The target is a YgjP-like metallopeptidase domain-containing protein from Spirosoma endophyticum, possibly just one domain of it. Its site is mostly helical, with a short strand alongside, and faces helices 2 and 3 of a 79-residue minibinder.

Target sequence: MSKRWGSCTRTNAIILNPDLIKLPYTLIDYVIVHELCHTKVKSHAKEFWAELSHYMPNWRELDEWLSRYRV

Starting binder: SERAAIERLRSRARAAARAGDIEALEDAYGDFVNYWVRLYLSRFGGSRGSLRERLRFLESFDRESTRLLREALEILRRQ

Modelled complex:
Amino acid sequence: MSKRWGSCTRTNAIILNPDLIKLPYTLIDYVIVHELCHTKVKSHAKEFWAELSHYMPNWRELDEWLSRYRV
Amino acid sequence: SERAAIERLRSRARAAARAGDIEALEDAYGDFVNYWVRLYLSRFGGSRGSLRERLRFLESFDRESTRLLREALEILRRQ
């Protein structure tokens, strides 16, 4: 997922781009779940993607869909 | 209840911190985050709820996770 839509700080605060209001809720929920999972795993390592796949098995489709939106 | 489940996870984190067991603390925090992800999907899955409700949920998560980590760090610093 692109950091343009959200990020997780070293103190585990989640910061969301306000342009998120332009997305359908399915994609808003993908961004939010992605950032929540990231608070456990601070990198996009294999463990992070395994965890995200547990909650959202179609995350690759969602990430591709999200990439079509301009920030 | 959701409050009781969250408190059990906080108690696990405090116990891990008292033992100086960083791996156990990380496990407790991971389970805490997993529980919040399940709550999120239960509440908002299927495009239910408003954006405002989602933001309030995230504010609650931020507050509760910060409190958990702050308490654990305080205990560790007393070591």

All structures and binding outcomes here are computed, not measured. Each mutant is built on and compared with the template, the best design so far.

## Mutant 1

Q: Classify the predicted effect of binder substitutions Y40->M/R54->H on binding as increased, decreased or unchanged.

A: Greatly decreased, with no reliable pose. In the template, binder Y40 hydrogen-bonds to target D29 and rests against target I32, V33 and L36. Binder R54 forms a salt bridge with the same aspartate and lies against target Y25 and I32. Either loss could be responsible.

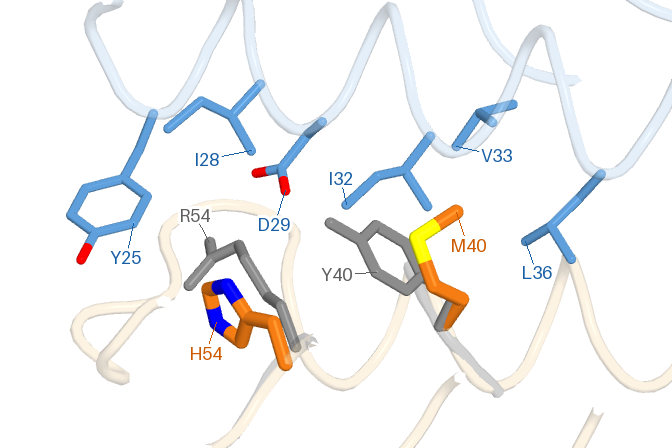
Y40->M/R54->H laid onto the template's pose near target Y25, D29 and I32, with old side chains gray, new ones orange and target residues blue. In every panel, a dashed line is a polar contact in that particular model; a bond that most other predictions lack is treated as absent in the text.

## Mutant 2

Q: Could you tell me whether R54->Q is predicted to gain or lose affinity?

A: It loses predicted affinity. On binder helix 3, glutamine still touches target I32 but gives up Y25 and the D29 salt bridge. Binder L51 also loses its backbone hydrogen bond to target Y25. New contacts elsewhere, including binder G46's backbone bond to target D29, apparently cannot compensate.

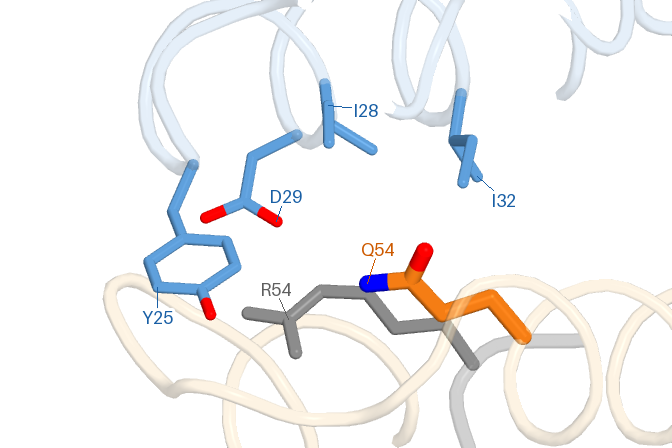
R54->Q with target Y25, I28, D29 and I32.

## Mutant 3

Q: Would S50->T be expected to bind less well than the template?

A: No, about as well, and the template stays. Serine and threonine in this binder loop both only graze target Y25, so the extra methyl group probably has little to act on.

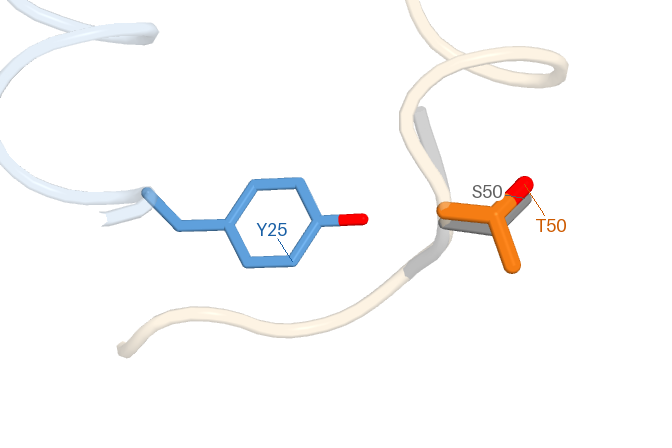
S50->T beside target Y25.

## Mutant 4

Q: Will R54->G strengthen predicted binding?

A: No, it weakens it greatly, leaving no dependable pose. Glycine has no side chain to pair with target D29 or cover Y25 and I32, and it may also loosen binder helix 3.

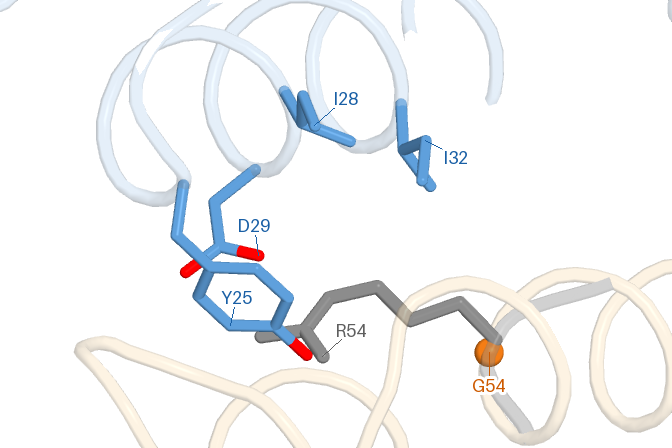
R54->G with target Y25, I28, D29 and I32.

## Mutant 5

Q: Is predicted binding increased, decreased or unchanged by V33->K?

A: Decreased. On binder helix 2, valine packs against target K40. Lysine instead forms a salt bridge with target E51, touches C37 and hydrogen-bonds to its backbone, while binder N34 loses its bond to target K40. The new polar contacts seem a poor trade, perhaps because they bring a positive charge near that target lysine.

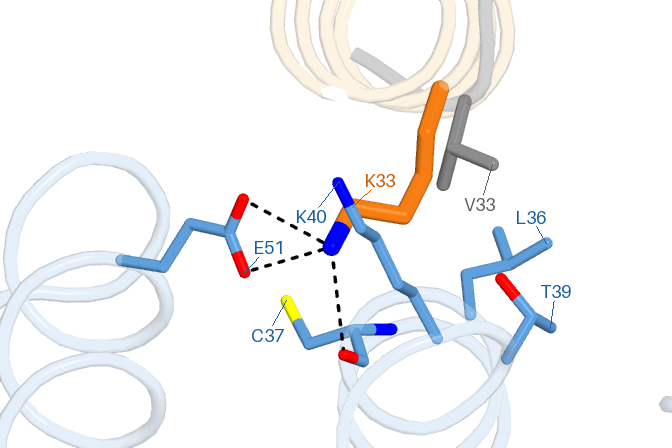
V33->K with target C37, K40 and E51.

## Mutant 6

Q: Does V37->W/Y40->H gain or lose predicted affinity?

A: It loses a great deal, and its placement is uncertain. Binder V37, on helix 2, fits against target L36 and Y55, where tryptophan may be too bulky. Histidine may fall short of target D29, which binder Y40 reaches. The effects cannot be separated.

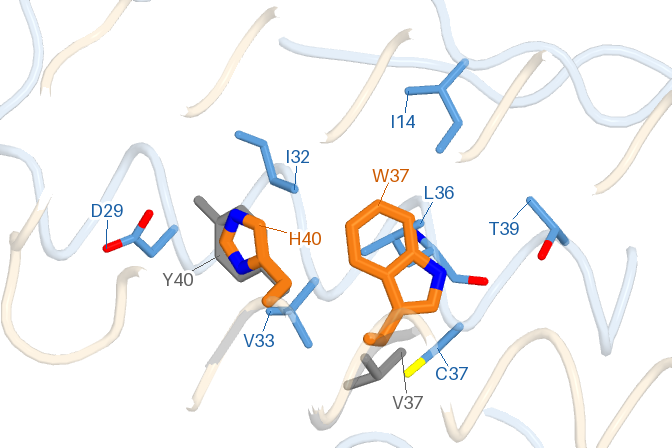
V37->W/Y40->H laid onto the template's pose near target D29, I32, V33 and L36.

## Mutant 7

Q: Would R54->E bind less well in the model?

A: Yes, far less well, with no trustworthy pose. Glutamate puts a negative charge where the binder's arginine pairs with target D29, probably turning attraction into repulsion.

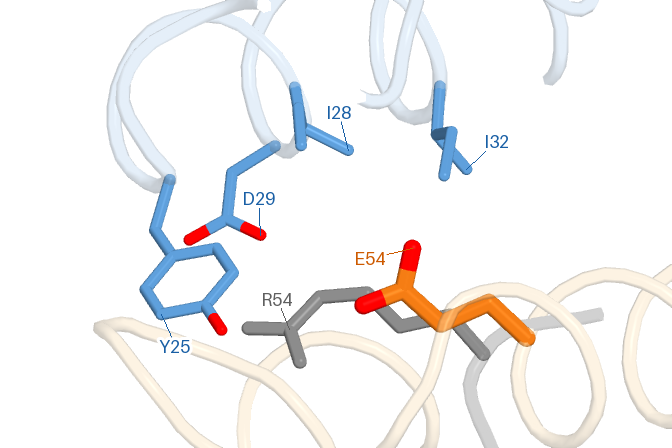
R54->E with target Y25, I28, D29 and I32.

## Mutant 8

Q: Will Y40->T let the modelled binder engage the target more strongly?

A: No, much less strongly, and no convincing pose emerges. Threonine keeps a hydroxyl but is probably too short to reach target D29 or cover I32, V33 and L36. Replacing this binder tyrosine is enough by itself to upset the predicted interface.

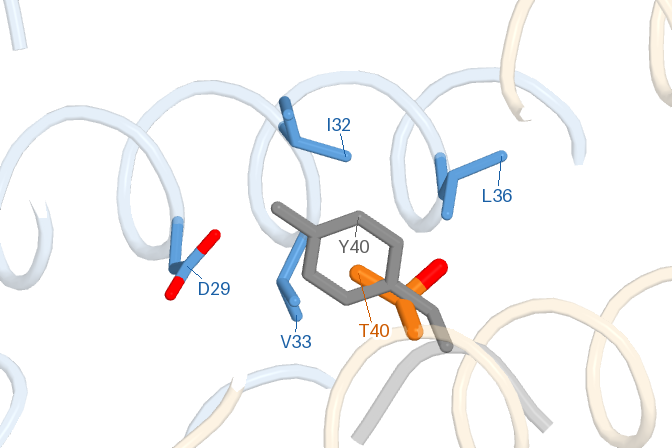
Y40->T with target D29, I32, V33 and L36.

## Mutant 9

Q: Classify the predicted effect of R38->Q/R54->F on binding.

A: Greatly decreased, with the pose unresolved. Binder R38, on helix 2, only brushes target Y55, while phenylalanine at binder position 54 cannot form a salt bridge with target D29. The other mutants at 54 make that the likelier cause, though neither substitution is tested alone.

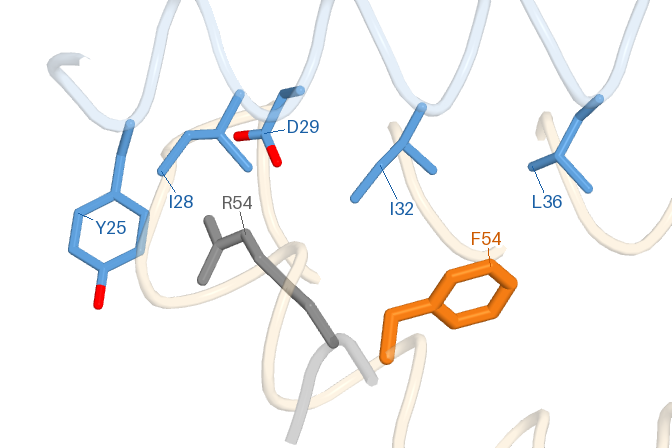
R54->F laid onto the template's pose near target Y25, D29 and I32.

## Mutant 10

Q: Could you say whether V37->Y/Y40->K gains or loses predicted affinity?

A: It loses heavily and has no credible pose. Lysine could in principle pair with target D29, but it lacks the ring that binder Y40 lays on target I32, V33 and L36. Tyrosine at binder position 37 may also crowd target L36 and Y55.

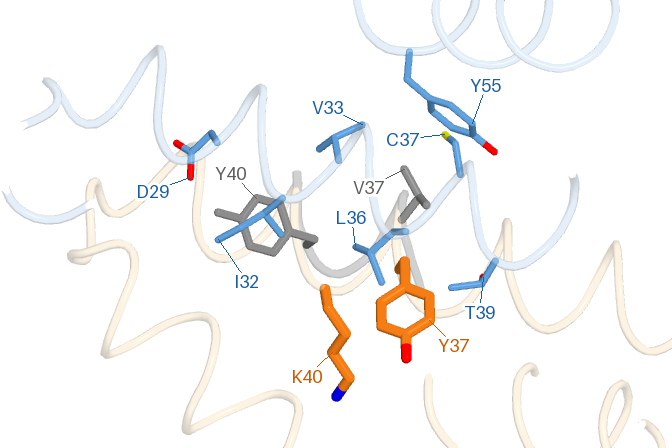
V37->Y/Y40->K laid onto the template's pose near target D29, L36 and Y55.

## Mutant 11

Q: Would F61->M be expected to bind less well?

A: No, about as well, and it is not carried forward. On binder helix 3, phenylalanine touches target I14, L36 and T39, whereas methionine keeps only L36. A flexible hydrophobic side chain appears sufficient in this template.

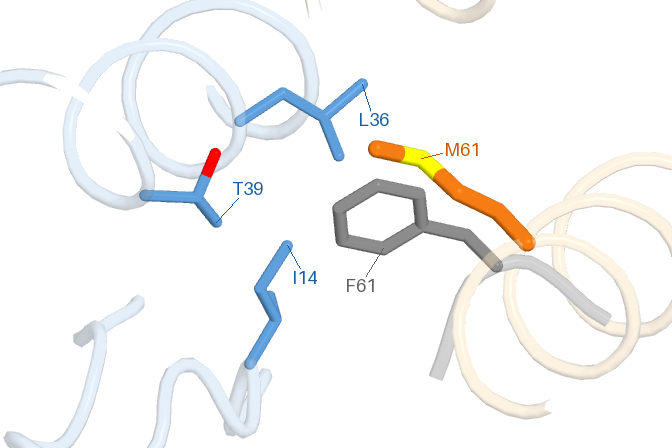
F61->M with target I14, L36 and T39.

## Mutant 12

Q: Will L51->P give stronger predicted binding?

A: No, about the same, so the template stays. Early in binder helix 3, leucine touches target I21 and makes a backbone hydrogen bond to Y25. Proline loses that bond but packs against target I21, Y25 and I28. Binder Y29 and L58 gain packing while binder R54 leaves target I32, and these shifts may cancel out.

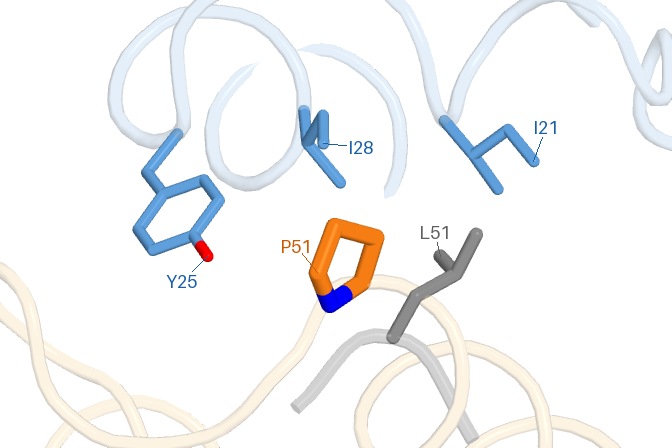
L51->P with target I21, Y25 and I28.

## Mutant 13

Q: Is predicted binding increased, decreased or unchanged by V37->I/S65->R?

A: Increased, and this becomes the template. Binder I37 keeps target L36 and Y55 and adds C37. On binder helix 3, S65 has no steady partner, but arginine hydrogen-bonds to the backbone of target T11 and lies against N12. Binder Y29 trades its bond to target N12 for packing and a backbone bond at T39, and binder N34 gains packing against target K40. Fuller packing and longer reach could both help, but neither substitution is isolated.

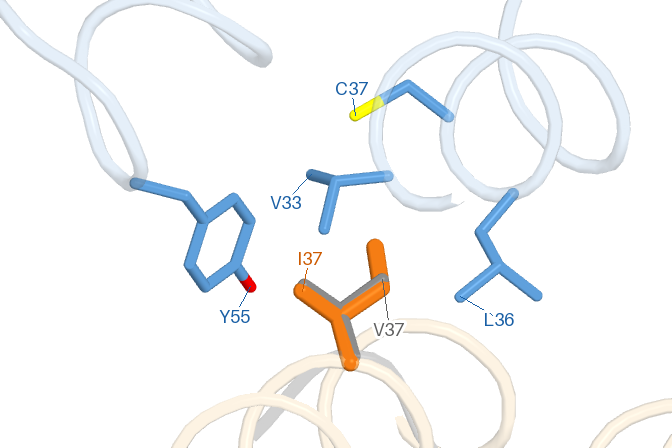
V37->I with target V33, L36, C37 and Y55.

## Mutant 14

Q: Does L41->F gain or lose predicted affinity against the template?

A: It loses predicted affinity. On binder helix 2, phenylalanine keeps leucine's contacts with target V33 and Y55 and adds M56. The contacts do not explain the loss, though the rigid ring may fit less comfortably.

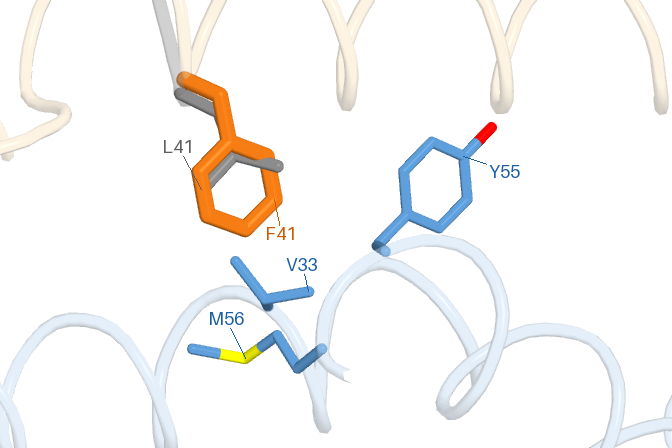
L41->F with target V33, Y55 and M56.

## Mutant 15

Q: Would R54->Q on the current template bind less well in the model?

A: Yes, far less well, this time without a reliable pose. Neutral glutamine cannot reproduce the salt bridge to target D29, and binder I37 and R65 evidently do not make up for losing the arginine.

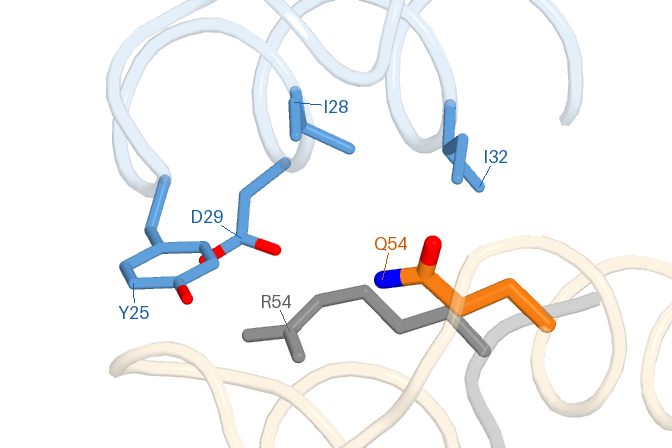
R54->Q with target Y25, I28, D29 and I32.

## Mutant 16

Q: Will L51->F/F61->M let the modelled binder engage more strongly?

A: No, much less strongly. Binder F51 keeps target I21 and the backbone bond to Y25, and adds L20 and I28. Binder M61 keeps target L36 but loses T39, and binder Y29 swaps packing on T39 for a bond to target N12. These contacts hardly explain so large a drop. F61->M alone made little difference on the earlier template, so the ring at 51 or the combination may be responsible.

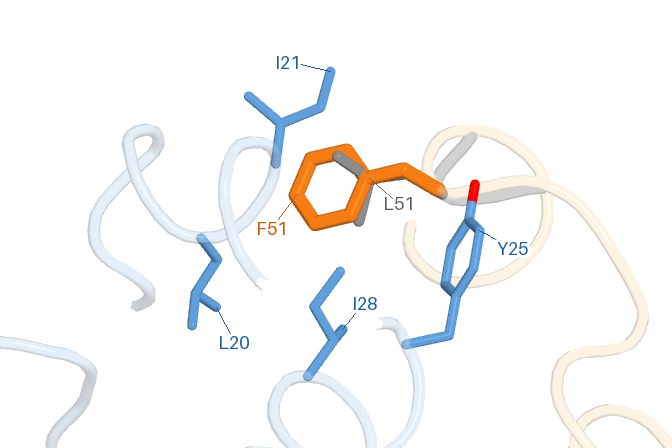
L51->F with target L20, I21, Y25 and I28.

## Mutant 17

Q: Classify the predicted effect of R65->Q on binding.

A: Increased, and this becomes the template. Binder Q65 still lies against target N12, but hydrogen-bonds to that residue's backbone instead of T11's. Binder Y29 also regains its bond to target N12. The shorter, neutral amide may suit this strand edge better and leave room for the tyrosine.

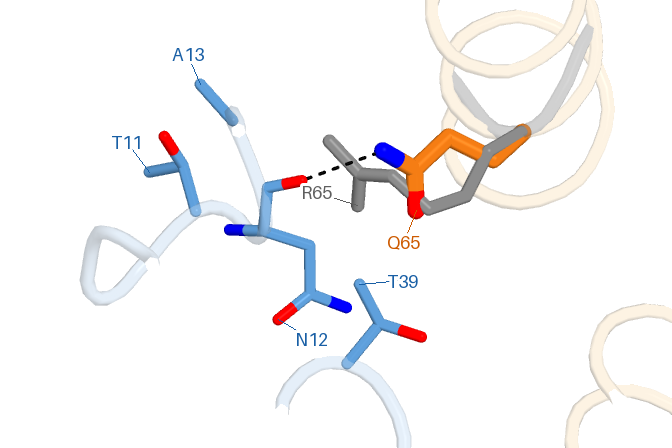
R65->Q with target T11, N12, A13 and T39.

## What the target wants

The best design overall is mutant 17, which differs from the start by V37->I/S65->Q. Its predicted binding is far better than the start's, and its interface is modelled with confidence.

Final binder: SERAAIERLRSRARAAARAGDIEALEDAYGDFVNYWIRLYLSRFGGSRGSLRERLRFLESFDREQTRLLREALEILRRQ

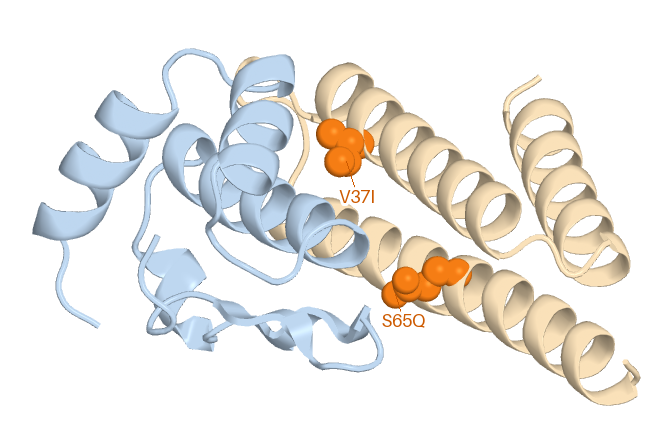
The final complex, with the target pale blue, the binder pale orange and side chains that differ from the start as orange spheres.

The predictions favor binder Y40 and R54 converging on target D29, each pairing a polar tip with packing against the neighbouring helix surface. Every mutant that replaces either fares worse.

Around them, the predictions favor moderately sized aliphatic side chains on the binder: V33 against target K40, I37 against L36 and Y55, L41 against V33 and Y55, and L58 against I32 and L36. For polar contacts, they favor glutamine at binder position 65, which shares target N12 with binder Y29. Binder N34 bonds to target K40 and Y55, though it, Y29 and L58 are never varied.

On the starting binder, threonine at 50, proline at 51 and methionine at 61 are each tolerated without predicted gain. The predictions disfavor lysine at binder position 33 and phenylalanine at 41, despite the new contacts they make. Aromatic rings at 37 and 51 also look risky, although they appear only alongside other substitutions.